# Substitutions in a minibinder against a luciferase-like domain-containing protein

Our target is a luciferase-like domain-containing protein from Alphaproteobacteria.

Target sequence: MTRDRARRGKIEDSMFHRVFRDGRITLGIASPIRAGEEGAVDPAEQLDFARQADDLGIAAYWVRDVPLNGPWYPESFGHLDPFVALAAAATTTQRIALGTAATVLTLRHPLHIAKAAASLQILSGSRLMLGLGAGDRPEEFAAFGEEHSERSRRYREHWEMLAAVLRDPKVIGSDRIQYELRPSTFDRPPMIAVGSGGQTLEWIARNARGWFTYHREPEQQRDRHALWRRAVDRWSPEEFRAFAVAMRLEIATPHVFEPGQLGYRTGRDGLEHIFEQQRDLGVHHLLLNLQTAPRRRARPWR

Starting binder sequence: MTADEFLILAVAQYFVDKKLNPDDEERVIELKLKFKEEDGKEYVDQKMVRRNKDGKEKEKKKRYKLD

Predicted complex (target, then binder):
């Protein structure tokens, strides 16, 4: 058991280090990046996007967990269930890491997440990364019969159960009833905190393989990275802990370069600067969200 | 993937490999994009060579239709 876990850890660490390692920066992509009327997402296009990203050597393919849409939520995309989408991507890709950014940990029972995760590690050849967020939308909590005010406590409780079950498939059993998560032999996926989940950086440094945050102005991001480094150095000094950033990129004509919400509007001339700056800020992985400005008559009237 | 989306990602990955991670063994070695027109339709022909983790170079070619 102990030696088998160590060997599995090396396999996980090998994939994890393809995505996250000091002294380099890798790119990830968010999917979907486009939707038709009423938020329709073409599954064949989404899978082709994953395959092409894999062929290019993009390090990771990320999907979002958007349980429900409504007037409180401005995004139009009809996101597929993240674990279903990743299962489909797993069958058509070979090397790209497959991640959630982020599973809404507070709105899913951790046993359901554990089952999906174990299954995906088998299907993907151990390429799953679990990005876990607390959820930002109060309306979704109400729909699921949950209290938004409880999300910080629930995030930690669900995280701890999920981590325990993934570490030991029989952990939830008792003297009276033995339970077992199956499949029970799989490489444990890295668990990555997306946002804080209402937790301190101490807790994140001790419990997560990395911290995923949104883009900020460079000075602010440098300060955030410094806080993260201090927490890791103090609370998990023997461990490598990743630092990753999600950035919106709106592609524009070559000369355009301007800040935008959570990222930039830029042509190709600005891309080099952006990526170089992110590496200099200590970012190990940059998740690119290529969702563009709203489309109107030009697209439908072709 | 549209040709524009592919171009953006291909250039981004090539730049990262060439400029930011120069010591990586795995990387894009060569990327060629040729814009062509055939029978009134436009295409991008891609040739990419990547060096894999064991040091061997693997070539891949694909055609993307421009919308």
């Amino acid at each position: 058991m102990t030696r088998d876990r160590a060997r599995r850890g090396k396999i996980e660490d090998s994939m994890f280090h393809r995505v996250f390692r000091d002294g380099r920066i890798t790119l990830g992509i968010a999917s979907p990046i486009r939707a038709g009327e009423e938020g329709a997402v073409d599954p064949a296009e989404q899978l082709d996007f994953a395959r092409q990203a894999d062929d290019l050597g993009i390090a990771a393919y990320w999907v979002r967990d958007v349980p429900l849409n409504g007037p409180w939520y401005p995004e139009s995309f009809g996101h597929l269930d993240p674990f279903v989408a990743l299962a489909a991507a797993a069958t058509t890709t070979q090397r790209i890491a497959l991640g959630t950014a982020a599973t809404v940990l507070t709105l899913r029972h951790p046993l359901h997440i554990a089952k999906a995760a174990a299954s995906l590690q088998i299907l993907s050849g151990s390429r799953l990364m679990l990005g876990l967020g607390a959820g930002d939308r109060p309306e979704e909590f109400a729909a699921f019969g949950e209290e938004h005010s409880e999300r910080s406590r629930r995030y930690r409780e669900h995280w701890e159960m999920l981590a325990a079950v993934l570490r030991d498939p029989k952990v939830i059993g008792s003297d009276r009833i033995q339970y077992e998560l199956r499949p029970s032999t799989f490489d444990r996926p890295p668990m990555i905190a997306v946002g804080s989940g209402g937790q301190t950086l101490e807790w994140i440094a001790r419990n997560a393989r990395g911290w995923f945050t949104y883009h900020r102005e460079p000075e602010q991001q440098r300060d955030r990275h410094a806080l993260w480094r201090r927490a890791v150095d103090r609370w998990s000094p023997e461990e490598f802990r990743a630092f990753a950033v999600a950035m919106r990129l709106e592609i524009a004509t070559p000369h355009v370069f301007e800040p935008g919400q959570l990222g930039y509007r830029t042509g190709r001339d600005g891309l080099e600067h952006i990526f170089e700056q992110q590496r200099d800020l200590g970012v190990h992985h940059l998740l690119l969200n290529l969702q563009t400005a709203p489309r109107r008559r030009a697209r439908p009237w072709r | 993937m549209t040709a524009d989306e592919f171009l953006i990602l291909a250039v981004a990955q090539y730049f990262v490999d060439k400029k930011l991670n120069p010591d990586d063994e795995e990387r894009v070695i060569e990327l060629k994009l040729k814009f062509k027109e055939e029978d009134g339709k436009e295409y991008v022909d891609q040739k990419m060579v990547r060096r894999n983790k064991d040091g061997k170079e693997k070539e891949k070619k694909k055609r993307y239709k421009l919308d």

Nothing here is measured in an experiment: the structures and the effects on binding are all computed predictions.

## V16Y and L20W

We begin with V16Y and L20W, which together give a large predicted loss. In the starting binder, V16 on the helix rests against target L27, and L20 in the following loop meets target I25, F275 and E276. The mutant cannot be placed reliably on the target. Perhaps there is too little room for one or both aromatic rings. The starting design remains our parent sequence.

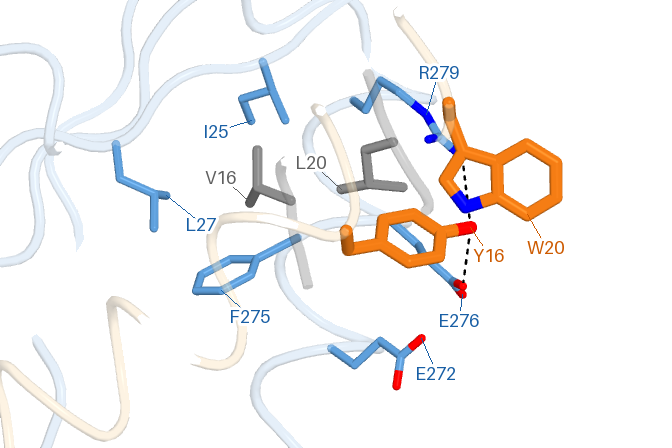
V16Y and L20W near target I25, L27 and F275, with old side chains in gray, new ones in orange and target residues in blue. Each close-up shows one of several predicted models, with close polar atoms joined by dashes; only those that persist from model to model count as bonds in the text.

## E5Q and L7Y

Next come E5Q and L7Y, both on the helix, and the prediction is a large gain. Position 5 trades a salt bridge with target R34 for hydrogen bonds to the backbone of target I33 and L290. Where L7 has no lasting contact, Y7 lies against target R268, a plausible pairing since aromatic rings associate well with arginine. This mutant alone cannot tell us which substitution matters. Both enter the parent sequence.

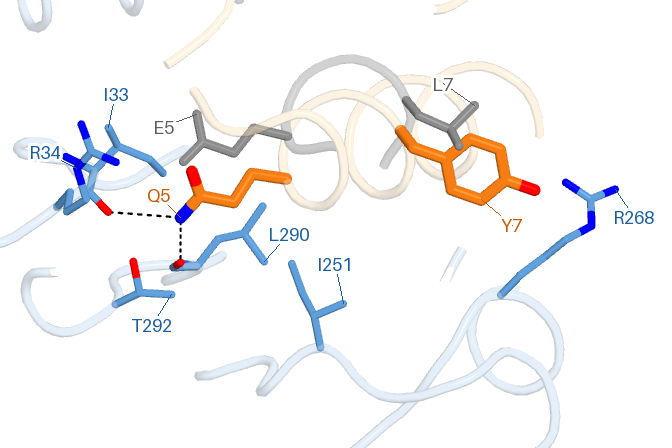
E5Q and L7Y with target I33, R34, R268 and L290.

## Q5Y and Y64L

Combining Q5Y with Y64L leaves predicted binding about level. Binder Y5 spreads across target I33 and L290 through T292, hydrogen bonding to the backbone at R34 and T292. On the binder's third strand, meanwhile, L64 gives up the tyrosine's contacts with target Q52 and D55. The effects may cancel, or both may be small. We keep neither substitution.

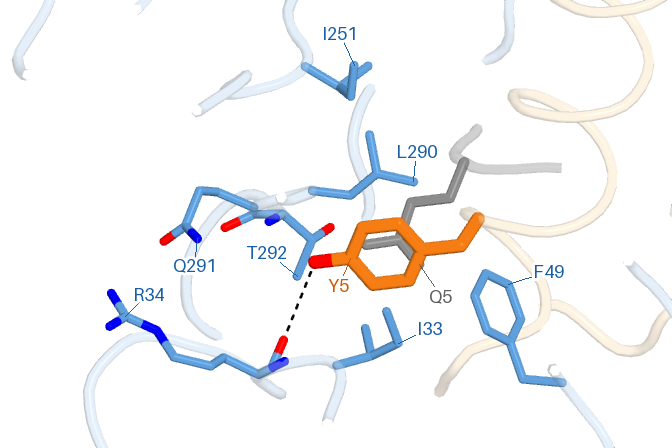
Q5Y among target I33, R34, L290, Q291 and T292.

## F6H

F6H produces a predicted loss. On the binder's helix, F6 leans on target Q52 and L56. Histidine still touches L56 and forms a hydrogen bond with Q52, but its smaller, more polar ring probably covers the leucine less well. So a new hydrogen bond need not pay its way, and F6 stays.

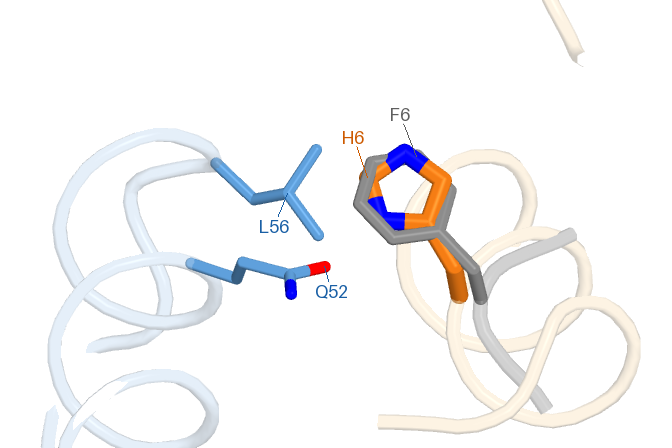
F6H beside target Q52 and L56.

## M1L and V11I

With M1L and V11I, we see a large predicted loss. At the binder's N terminus, leucine meets the same target residues as methionine: I33, F49 and Q52. On the helix, I11 loses the valine's contact with target R268 and only grazes L271. These modest shifts do not explain so large an effect, and the parent sequence stands.

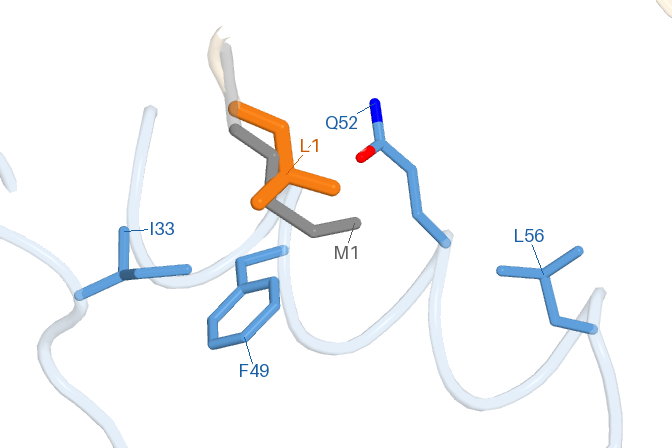
M1L with target I33, F49 and Q52.

## A12S

A12S makes essentially no predicted difference. Alanine and serine both sit against target F275 from the binder's helix, which suggests that a small hydroxyl fits here without adding anything useful. We retain alanine.

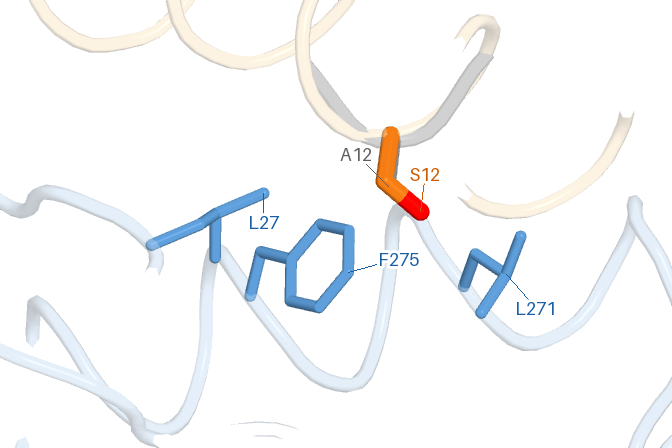
A12S near target L27, L271 and F275.

## A10D

For A10D, the computed result is a large loss. Binder A10, on the helix, touches target L56, whereas the mutant has no dependable bound arrangement. A likely reason is the cost of stripping water from a carboxylate to place it against leucine. Aspartate is also a poorer helix former than alanine. We set this mutant aside.

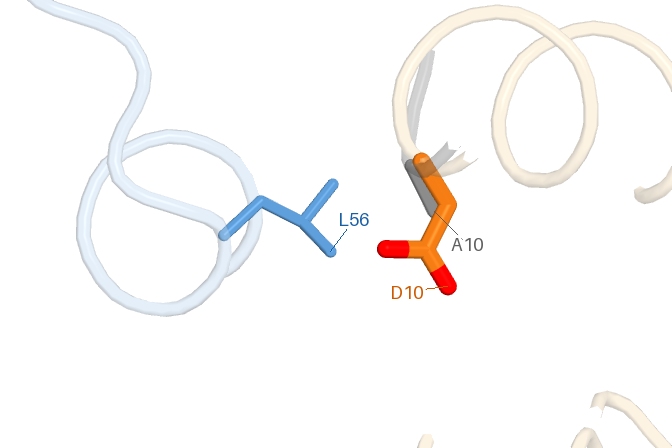
A10D next to target L56.

## Q5M and Q13N

Pairing Q5M with Q13N on the helix brings a predicted loss. Binder M5 touches target P32, L290 and T292 but lacks glutamine's hydrogen bonds to the target backbone. Binder N13 keeps a hydrogen bond to the backbone of target G57 and adds one to L56. Elsewhere, the salt bridge from binder K19 to target E272 disappears. We cannot pin the loss on either substitution, and neither is kept.

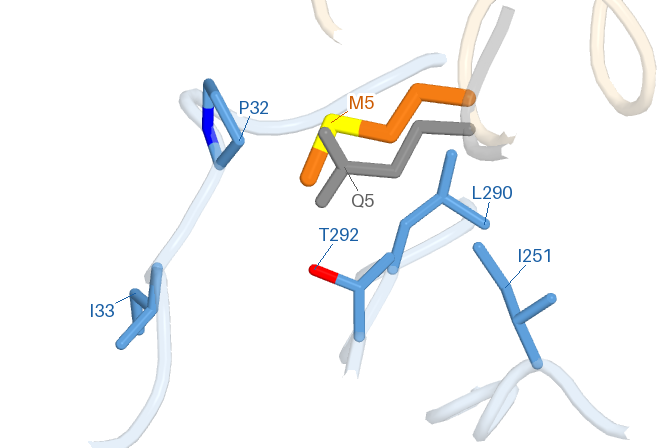
Q5M with target P32, I33, L290 and T292.

## Y64H

Y64H yields a predicted gain. From the third strand, binder Y64 touches target Q52 and D55 and hydrogen bonds to D55, while histidine simply rests against D55. Binder M1 also acquires a backbone hydrogen bond to target Q52, and binder Q5 reaches target T292 while losing its bond to L290. The smaller ring may let the N terminus settle differently, though the contacts give no firm explanation. H64 joins the parent sequence.

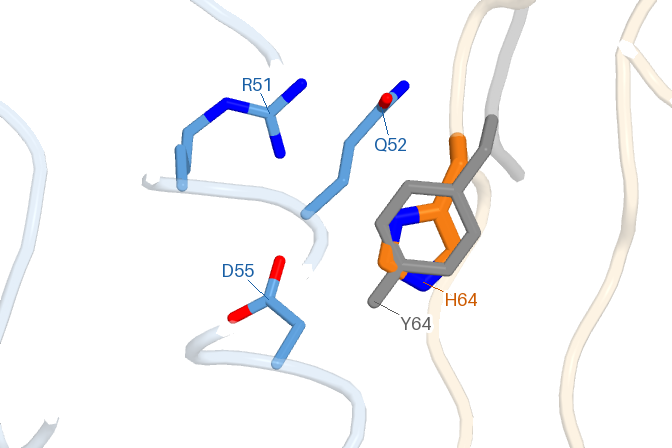
Y64H beside target R51, Q52 and D55.

## Q5E

Q5E restores the original glutamate, and predicted binding holds about steady. The salt bridge with target R34 returns in place of the hydrogen bond to the backbone of target I33. Notice what this suggests: the earlier gain from E5Q and L7Y probably owes more to Y7, although this comparison is made with H64 present. The parent sequence keeps Q5.

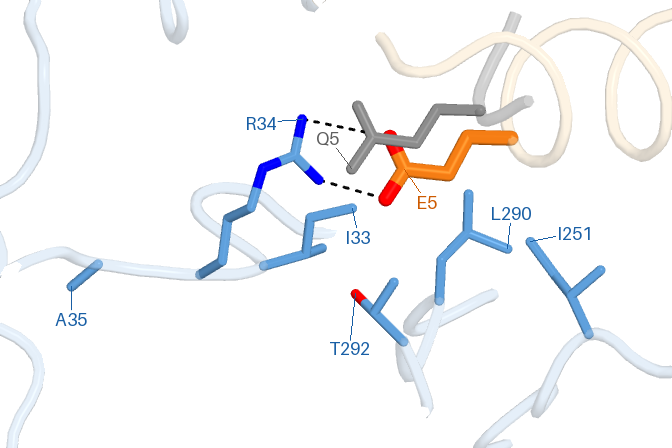
Q5E among target I33, R34, I251 and T292.

## M1L and F15N

A predicted loss follows from M1L with F15N. Binder L1 preserves methionine's contacts with target F49 and Q52. On the helix, F15 lies against target E272 and F275, but N15 merely brushes L271 and E272. Losing that aromatic packing is a plausible cause, yet M1L is common to this loss and an earlier one, so we cannot clear it. Both substitutions are dropped.

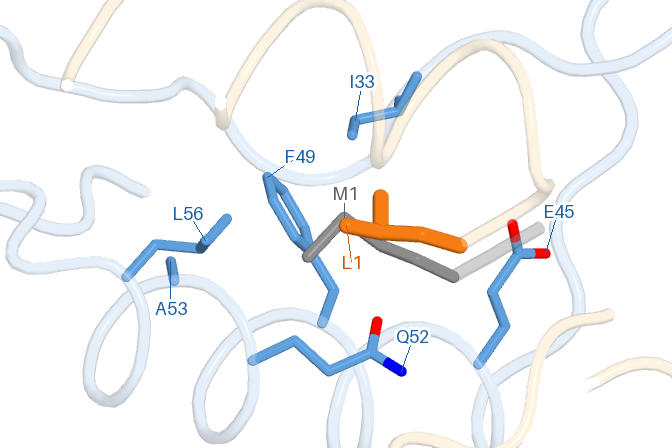
M1L near target F49, Q52 and L56.

## F15Y and D24E

Together, F15Y and D24E are predicted to be roughly neutral. Binder Y15 stays against target E272 and exchanges F275 for E276, to which it hydrogen bonds. In the loop after the helix, E24 loses the salt bridge that binder D24 makes with target R24. One change might offset the other, and we leave the parent sequence alone.

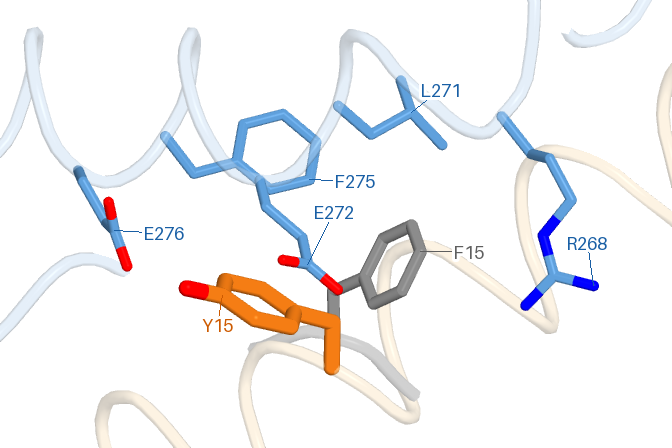
F15Y with target E272, F275 and E276.

## A12S with H64 present

On the current parent sequence, A12S again shows no clear predicted gain or loss. Serine takes alanine's place against target F275, and some hydrogen bonds shift elsewhere with little net effect. Serine thus appears tolerated in both backgrounds, but we continue with A12.

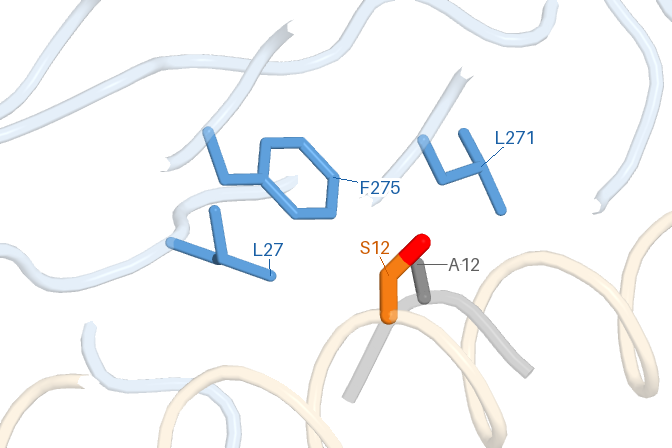
A12S beside target L27, L271 and F275.

## V11F and F35Y

The mutant carrying V11F and F35Y shows a predicted loss. Binder F11 keeps the valine's contact with target R268 and extends to L271 and E272, while binder K19 loses its salt bridge to E272. On the first strand, Y35 gives up a faint contact with target R302. The ring at 11 may disturb the salt bridge, but the two substitutions are not tested apart. Neither goes forward.

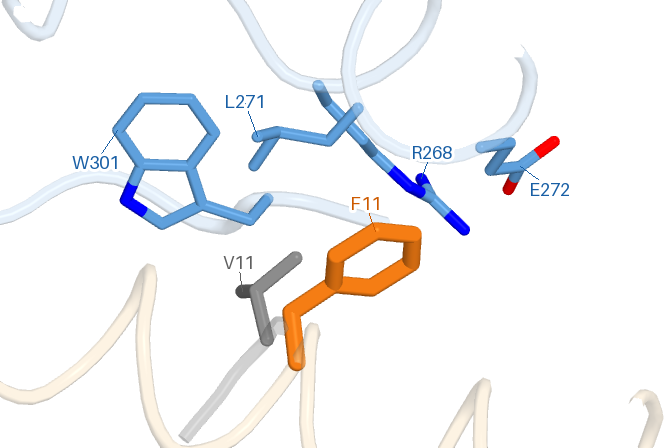
V11F among target R268, L271, E272 and W301.

## A12D

A12D leads to a large predicted loss. Binder A12 nestles against target F275, and with aspartate no trustworthy complex emerges. Since serine is tolerated, the trouble is probably the charge or the extra bulk in a hydrophobic spot. Alanine remains.

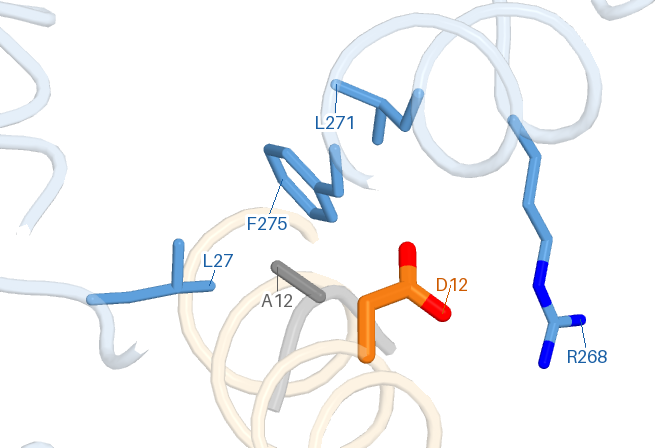
A12D with target L27, L271 and F275.

## E59V

With E59V, predicted binding is about unchanged. Neither side chain makes a persistent contact with the target from this position on the binder's third strand, which fits the result. We keep E59.

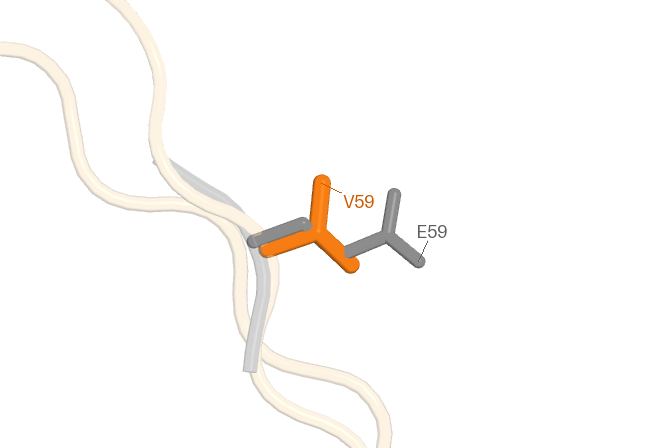
E59V, with no target residue near enough to be drawn.

## The design with E5Q, L7Y and Y64H

The best design overall carries E5Q, L7Y and Y64H. It shows a large predicted gain over the start, and its interface is modelled with confidence.

Final binder sequence: MTADQFYILAVAQYFVDKKLNPDDEERVIELKLKFKEEDGKEYVDQKMVRRNKDGKEKEKKKRHKLD

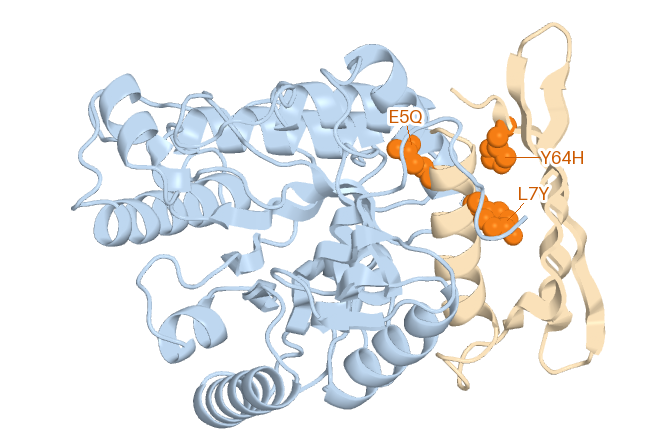
The final complex, with the target in pale blue, the binder in pale orange and the side chains changed by E5Q, L7Y and Y64H as orange spheres.

So what does this target want? The predictions favor a helix with a largely hydrophobic face. Binder F6 and A10 cover target L56, while binder A12, F15, V16 and the loop residue L20 gather around target F275. Binder I8 and L9 add hydrophobic contacts, and binder K19 and D24 form salt bridges with target E272 and R24, though none of these four is tested alone.

Along the binder, the predictions favor phenylalanine over histidine at 6, alanine over aspartate at 10, a small uncharged residue at 12 and histidine over tyrosine at 64. Less directly, they support an aromatic ring at 15 and tyrosine at 7, which lies against target W301 in the final model. Position 5 accepts either glutamine or glutamate.

Above all, the predictions argue against aspartate at binder positions 10 and 12, and against placing large aromatics at 16 and 20 together. They also advise caution in replacing binder M1 or enlarging V11, although those losses come only from paired substitutions.